Fitting a minibinder to A-type ATP synthase subunit E

The site on A-type ATP synthase subunit E from Candidatus Bathyarchaeota is a long, largely hydrophobic helical surface interspersed with charged residues. A binder must cover that nonpolar surface while accommodating polar groups that would otherwise face water. Every structure and outcome here is computed, and none is measured.

Target sequence: MSAKSGVAAIADEVIGDVQKEAEAIIAEAENEAKETLRVAKEQADKNYNAILSEATHKSETEKRKISSVTEVELRNQLLQAKENLVDEAFTKATEALKAFVETDQYPAYLLKLLVSIAERMDQPVLVVEVNARDKVLLSPEALKSAGGKAKVEFKLSGQNPNVLGGCRVQTEDGKIVYDGTLDNRLEELKPELRAQIAKSLFGEES

Starting binder sequence: DDDDDDDDEIIEEGLKLIVRIILYKVLYDDDDDDDEDAELFAMELWAKLMKFRKKIKKILKKKIIKKK

This is the structural model for those sequences.
Amino acid sequence: MSAKSGVAAIADEVIGDVQKEAEAIIAEAENEAKETLRVAKEQADKNYNAILSEATHKSETEKRKISSVTEVELRNQLLQAKENLVDEAFTKATEALKAFVETDQYPAYLLKLLVSIAERMDQPVLVVEVNARDKVLLSPEALKSAGGKAKVEFKLSGQNPNVLGGCRVQTEDGKIVYDGTLDNRLEELKPELRAQIAKSLFGEES
Amino acid sequence: DDDDDDDDEIIEEGLKLIVRIILYKVLYDDDDDDDEDAELFAMELWAKLMKFRKKIKKILKKKIIKKK
């Protein structure tokens, strides 16, 4: 009956208690390991989602910046193309003026211009300057005829300004000068004409 | 699609019209001139230029896009 003596029964109980405690320690360690992995997974998921969200936001922001820069570039290119068209028109107009001063109509134009300027200046004696090419158009006879029309005495200057055409007219004392050269008329009108052309050709209407 | 020659012709017509306006202003514009025929001529030139507005704008946009 105590063949398993009291010592053997106590030893079996102690061994059983130790095994039970060892199993509890292992179970607790496994639960702690599971909880550590669960927390690590949750943190990894949070980090992944934060990285993804930040990357998505940066991607959308960069996409908007690129699109906005492209629209600005296209608008600037269109503005430049409009300005180039107007610049080309003024270049062609200068070429056409150069051609006009060599036509058979130009001598009559020049004399008519001279009379018109003289009538506006309303002076008894005026000095006329033209480029070297045009001096032959202002013969003494031509100047006398134009002077009769304008009720003025024209004197031809020895100075030959380097201009496309037209004339510069001044009083003998040089205090009143009227610059009727084609060069000056073009430059004086250019800012206003550029604005009017741009408005007429490129203006927006709602 | 193959209207590039027509587009260039439209641009050239617009340029010629602009040049005529510039030449008129430089050669014949007179602040004391009350000539109604000259004023009507100038108004006609500006009106013709306004008719080119949509065509020119469209052509310039098309040429810029093609350069990309």
């Amino acid at each position: 009956m105590s063949a398993k003596s009291g010592v053997a029964a106590i030893a079996d109980e102690v061994i059983g208690d130790v095994q039970k405690e060892a199993e509890a320690i292992i179970a607790e360690a496994e639960n702690e390991a599971k909880e550590t992995l669960r927390v690590a997974k949750e943190q990894a998921d949070k980090n992944y989602n934060a990285i993804l969200s930040e990357a998505t936001h940066k991607s959308e922001t960069e996409k908007r910046k690129i699109s906005s820069v492209t629209e600005v570039e296209l608008r600037n290119q269109l503005l430049q193309a409009k300005e180039n068209l107007v610049d080309e028109a003024f270049t062609k107009a200068t070429e056409a003026l150069k051609a006009f001063v060599e036509t058979d109509q130009y001598p009559a134009y020049l004399l008519k211009l001279l009379v018109s300027i003289a009538e506006r200046m309303d002076q008894p004696v005026l000095v006329v300057e033209v480029n070297a090419r045009d001096k032959v158009l202002l013969s003494p006879e031509a100047l006398k005829s134009a002077g009769g029309k304008a009720k003025v005495e024209f004197k031809l200057s020895g100075q030959n300004p380097n201009v496309l055409g037209g004339c510069r007219v001044q009083t003998e004392d040089g205090k009143i000068v009227y610059d009727g050269t084609l060069d000056n008329r073009l430059e004086e009108l250019k800012p206003e004409l550029r604005a009017q052309i741009a408005k007429s050709l490129f203006g927006e209407e709602s | 699609d193959d209207d590039d020659d027509d587009d260039d012709e439209i641009i050239e017509e617009g340029l010629k019209l602009i040049v005529r306006i510039i030449l008129y202003k430089v050669l014949y514009d007179d602040d004391d001139d009350d000539d109604e025929d000259a004023e009507l001529f100038a108004m006609e030139l500006w009106a013709k230029l306004m008719k080119f507005r949509k065509k020119i704008k469209k052509i310039l946009k098309k040429k810029i896009i093609k350069k990309k």

The binder has 68 residues, and every residue named with a higher number belongs to the target. Its first helix lies against target residues from L85 to Y109 and from L182 to I197. Its second covers Q196 to E205 and reaches Q77 to K82. Each variant is built from the best design so far, called the parent, and compared with it.

From what the model says, I22→Y/L49→V likely diminishes binding greatly, so the parent stays. On the first helix, I22 sits among target A89, F90, A93, L193 and I197. Tyrosine reaches L189 and hydrogen bonds to the L186 backbone, but gives up A89 and I197. On the second helix, the shorter V49 still touches L201. The ring may fit poorly, though either replacement could be responsible.

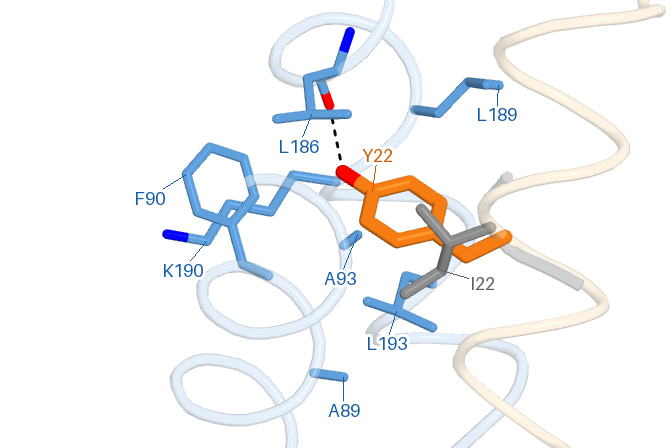
I22→Y near target A89, F90, L186 and L193, with the old side chain gray, the new one orange and target residues blue. Dashes in these pictures mark polar contacts in a single prediction; the discussion ignores those that don't recur across predictions.

Binding after K25→R/D31→E is predicted to be about the same, and neither replacement is kept. On the first helix, K25 rests against target L193. Arginine adds L189, a salt bridge to E192 and a hydrogen bond to Q196, while loop residue 31 grazes K112 instead of R120. The new polar bonds may only repay the cost of shedding water.

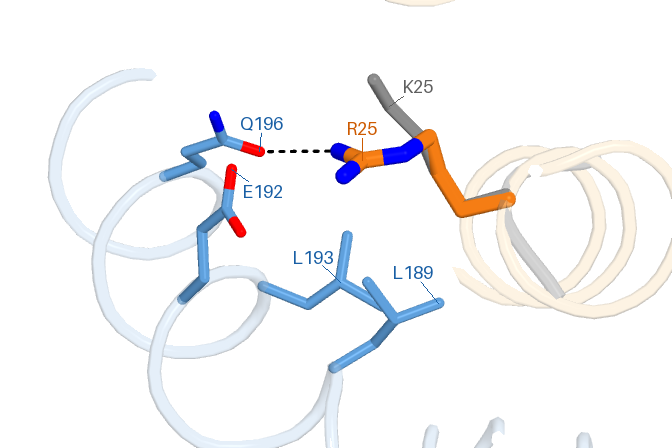
K25→R beside target L189, E192, L193 and Q196.

As long as L27→I/K68→Q is included, the binder is expected to track the parent closely, and the parent stays. Isoleucine keeps target L97, F100 and Y109 but loses L182 and a backbone hydrogen bond to Y109. The terminal lysine only brushes the target, whereas glutamine meets L74 and hydrogen bonds to Q77. Both changes may be minor, or they may cancel.

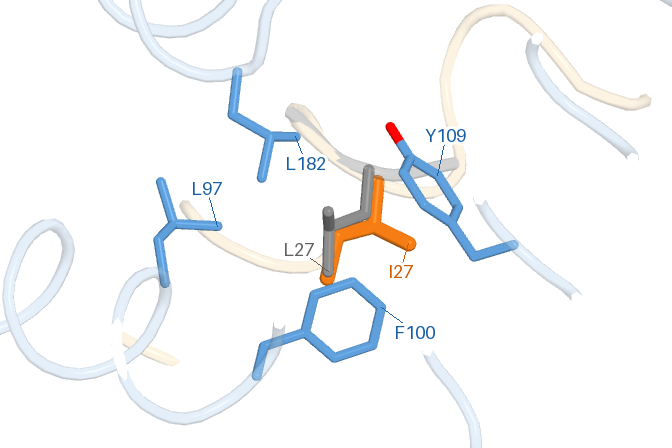
L27→I among target L97, F100, Y109 and L182.

If K57→A/L60→R is introduced, the predicted verdict is severe impairment, and the pair is dropped. Alanine removes the second helix's salt bridge to target E204. L60 lies against A81, K82 and F202, whereas arginine moves to L78 and brings its positive charge close to K82. The binder shifts, plausibly because repulsion compounds the lost packing.

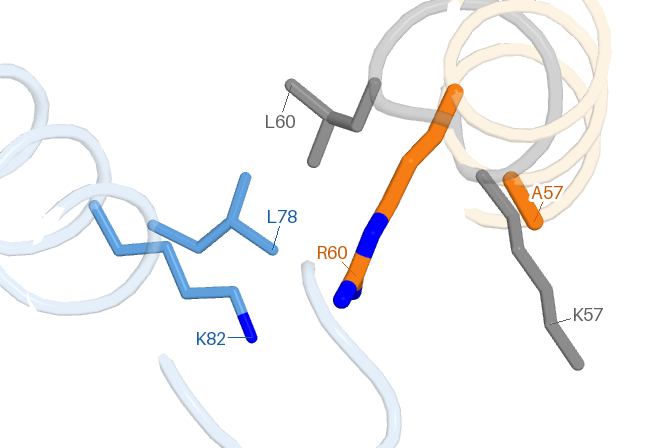
K57→A/L60→R near target L78 and K82, with the old binder laid onto the new pose.

As for R53→V/K57→R, the binder ends up binding worse in the model, so the parent stands. R53 hydrogen bonds to the target backbone at K199, S200 and G203 and pairs with E205. Valine offers only packing against S200 and L201. Since R57 preserves the E204 salt bridge, position 53 is the likelier cause, perhaps because short, branched valine compensates poorly for the lost bonds.

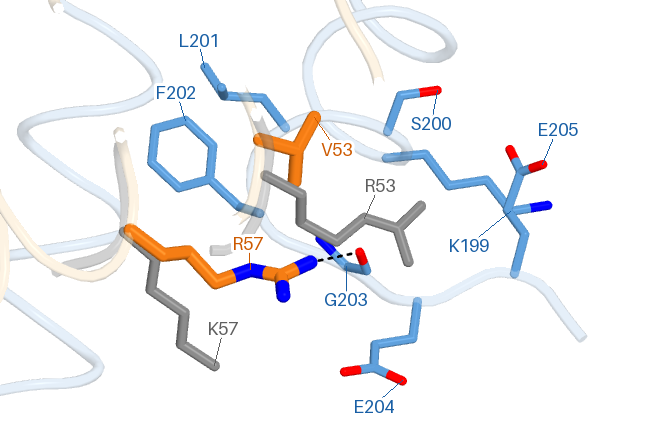
R53→V/K57→R beside target residues K199 to E205.

Here's what R53→L/K57→N does to this binder: it leaves predicted affinity about unchanged. The old polar links disappear, but the binder shifts so that L53 meets target Q196, I197 and S200, and both new residues hydrogen bond to K82, leucine through its backbone. This arrangement seems to make up for the arginine network, although it is not carried forward.

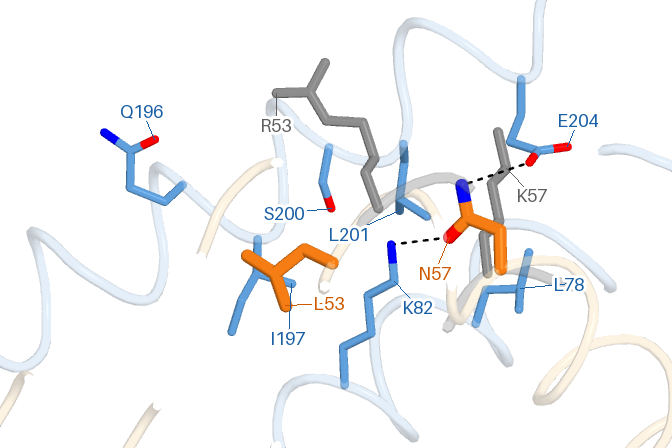
R53→L/K57→N near target K82, Q196, I197 and S200, with the old binder laid onto the new pose.

The model suggests that I22→F/L49→Y sharply diminishes binding, and the variant is set aside. Unlike isoleucine, F22 reaches target L186 and misses A89 and I197. Y49 trades L201 for S200, and the binder's L27 loses L97 and L182. Two bulky rings may prevent the helices from seating closely.

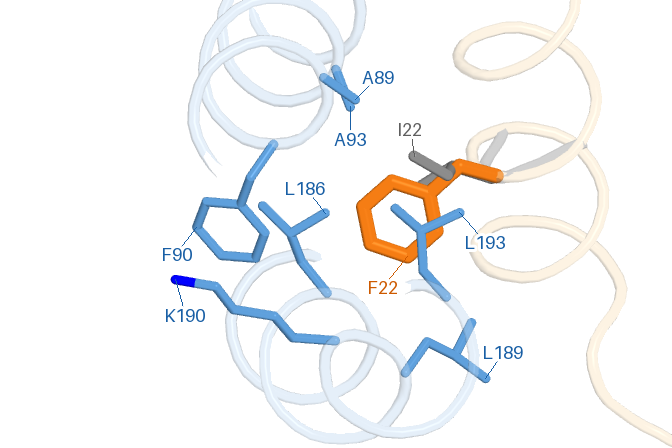
I22→F among target A89, F90, A93, L186 and L193.

Predicted binding after I22→L/L49→D is much weaker, so the parent is retained. Leucine gains target L189 but loses F90 and I197. Aspartate leaves L201 and hydrogen bonds to S200. A carboxylate beside this nonpolar patch is probably costly, although its effect cannot be separated from the altered shape at position 22.

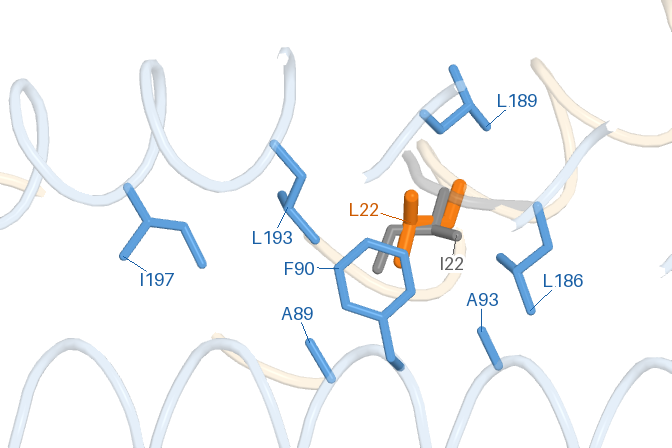
I22→L among target A89, F90, L189, L193 and I197.

With I22→K/D30→F included, the binder is expected to underperform the parent, and neither change is kept. Lysine turns from the hydrophobic cluster to bond with target E192 and Q196, and the binder shifts. In the loop, D30 has no stable partner, while phenylalanine meets Y109, K112, L113 and S116. That new patch apparently cannot offset the vacated cluster.

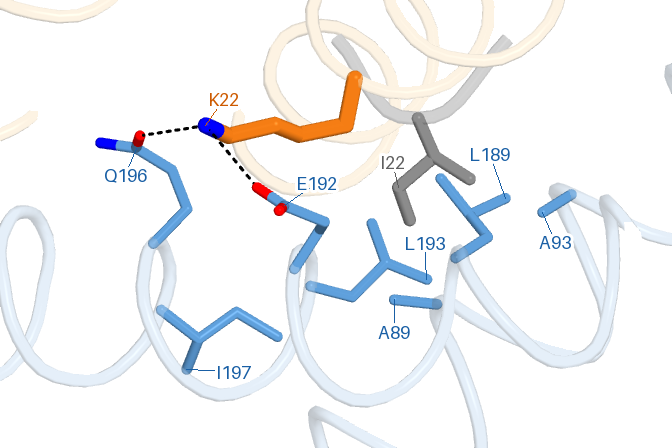
I22→K near target E192, L193 and Q196.

If L15→R/R53→D is introduced, the computed verdict is impairment, and the parent stays. On the first helix, R15 retains all of leucine's neighbors and adds a salt bridge to target E88. D53 keeps only L201 from arginine's network. Aspartate cannot donate hydrogen bonds to backbone carbonyls and may be repelled by E204 and E205, making it the likelier liability.

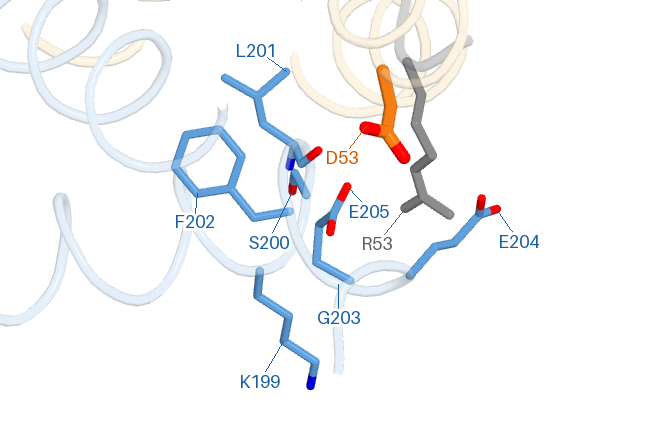
R53→D beside target residues K199 to E205.

As for D31→I/L49→N, the binder is predicted to bind worse, and the pair is discarded. Where D31 only skims target R120, isoleucine settles against Y109, K112, L113 and S116. Asparagine, however, hardly reaches L201, which the binder's I56 also loses. Poorer cover of L201 from the second helix may outweigh the gain in the loop.

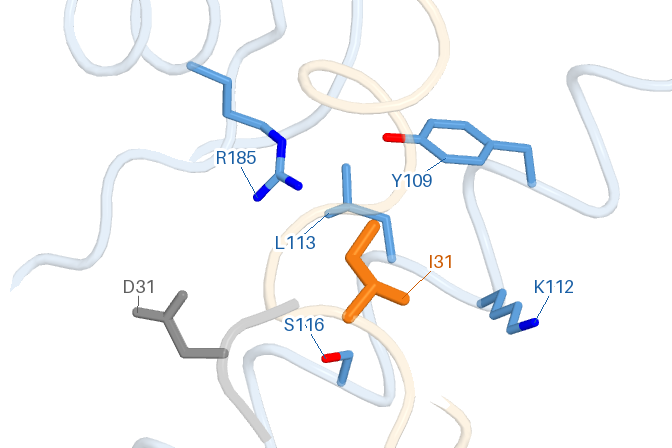
D31→I near target Y109, K112, L113 and S116, with the old binder laid onto the new pose.

Here's what W46→F/K68→N does: it raises predicted affinity, and this variant becomes the parent. On the second helix, phenylalanine keeps tryptophan's contacts with target Q196 and I197 but drops S200, while the binder's L49 gains I197 and S200. Asparagine replaces a loosely engaged lysine and hydrogen bonds to Q77. The smaller ring may let the helix settle closer, but either replacement could supply the benefit.

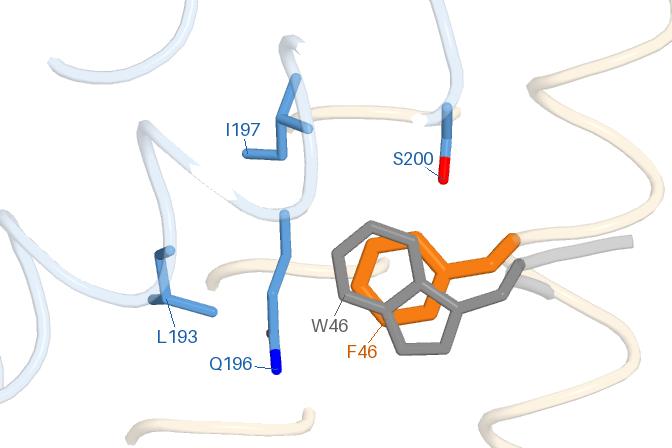
W46→F beside target L193, Q196, I197 and S200.

From what the model says, I22→M/F46→E likely diminishes binding, so the new parent holds. Methionine touches the same target residues as isoleucine. Glutamate exchanges the ring's packing against Q196 and I197 for a hydrogen bond to S200, and L49 also loses I197. This points toward lost nonpolar cover at position 46, without clearing the more flexible methionine.

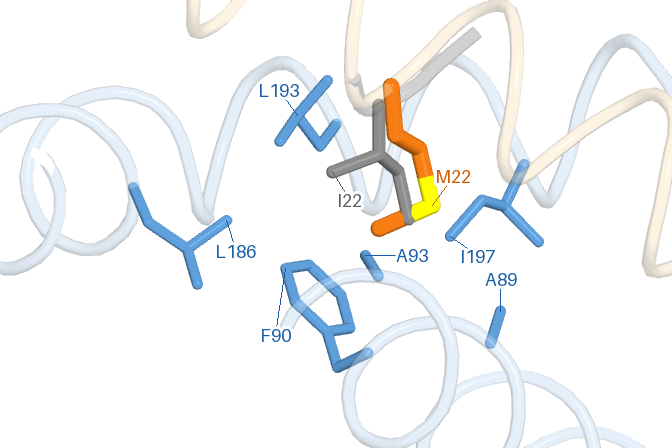
I22→M among target A89, F90, A93, L193 and I197.

Binding after G14→V/M50→G is predicted to be stronger, and both replacements join the parent. G14 has no lasting contact, whereas valine reaches from the first helix to target L201. At position 50, methionine's packing against S200 gives way to a backbone hydrogen bond. The backbone of F46 also bonds to S200, and R53 and I56 gain F202. Adding bulk on one helix and removing it from the other may seat this target segment more snugly.

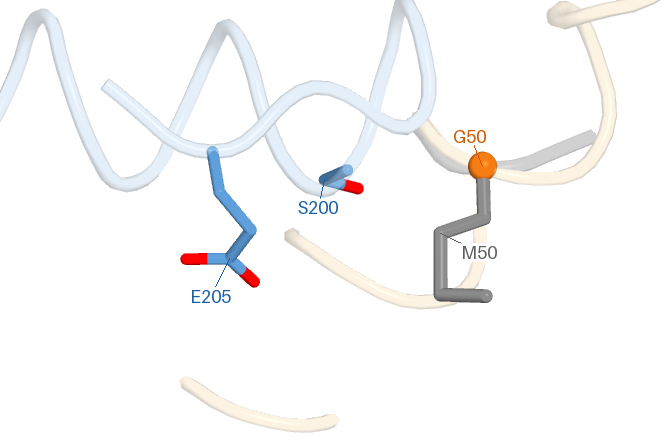
M50→G with target S200 and E205.

With K25→A/D34→P included, the binder is expected to match the parent, which is retained. Alanine touches target L193 just as lysine does, and loop position 34 makes no stable contact in either form. Together with the earlier arginine, this suggests that charge at position 25 matters little.

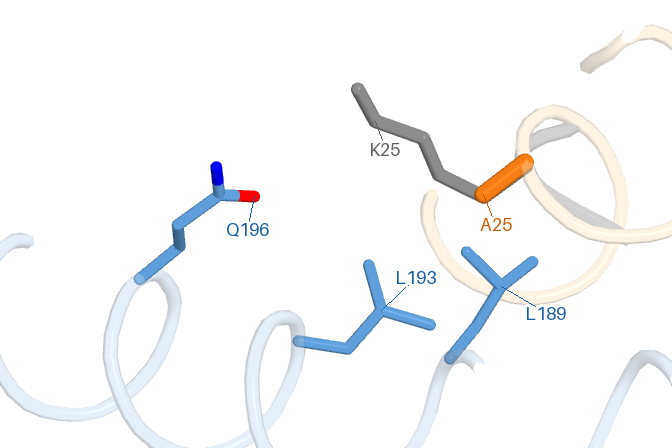
K25→A near target L189, L193 and Q196.

If I18→A/I64→V is introduced, the predicted verdict is essentially no change, and the parent stays. Alanine loosens the first helix's hold on target A89 and I197, but I22 regains a contact with I197, perhaps compensating. Near the end of the second helix, valine preserves isoleucine's contacts with Q77 and L78.

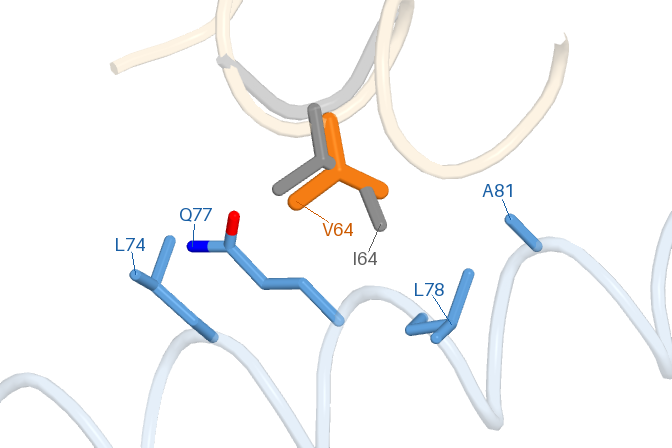
I64→V beside target L74, Q77, L78 and A81.

As for L23→F/Y28→E, the binder ends up binding about as well as before in the model, and the pair is not adopted. Phenylalanine adds target F100 to leucine's A96 and L97. Glutamate replaces a barely engaged tyrosine and bonds through its backbone to R185. Meanwhile L27 loses L182 and its hydrogen bond to Y109, so gains and losses may balance.

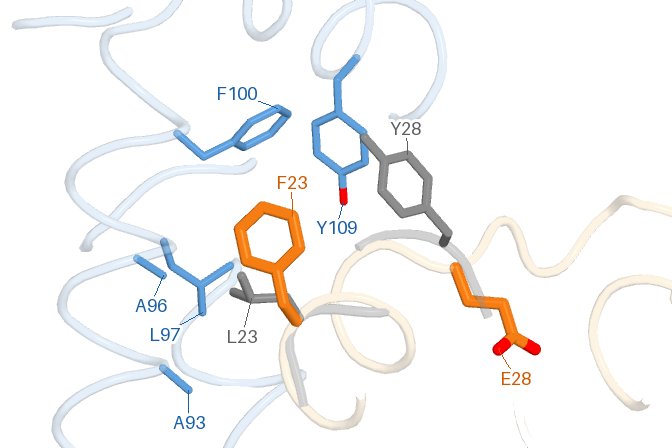
L23→F/Y28→E near target A96, L97, F100 and Y109.

The best design overall carries G14→V/W46→F/M50→G/K68→N. It is predicted to bind better than the starting design, and its interface is modelled with confidence.

Final binder sequence: DDDDDDDDEIIEEVLKLIVRIILYKVLYDDDDDDDEDAELFAMELFAKLGKFRKKIKKILKKKIIKKN

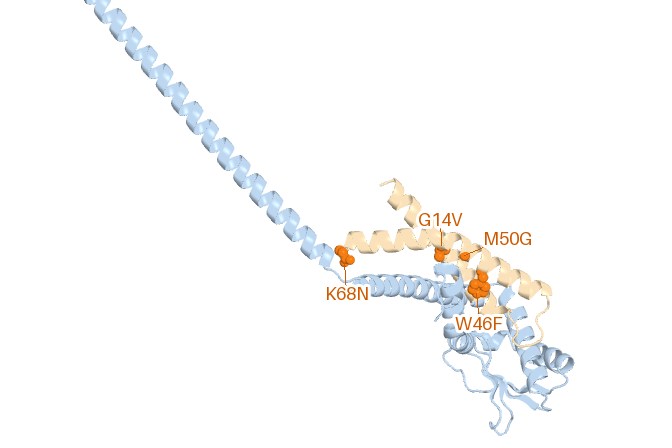
The final complex, with the target pale blue, the binder pale orange and side chains that differ from the start as orange spheres.

The predictions favor a hydrophobic first helix, with L15, V19, I22, L23, V26 and L27 covering the target and V14 reaching L201. On the second helix they favor phenylalanine at 46, leucine at 49 and 60, and glycine at 50 against target S200. Arginine suits position 53, though leucine is tolerated alongside N57 in a shifted pose, and a terminal asparagine can bond to Q77. Positions 18, 25 and 64 appear to accept smaller side chains.

Because the replacements come in pairs, these individual preferences remain inferences. The predictions argue against rings or charge at 22, against smaller, polar or aromatic residues at 49, against acids at 46 or 53, and against positive charge at 60 beside target K82. They favor preserving the central hydrophobic packing over trading it for extra contacts in the loop.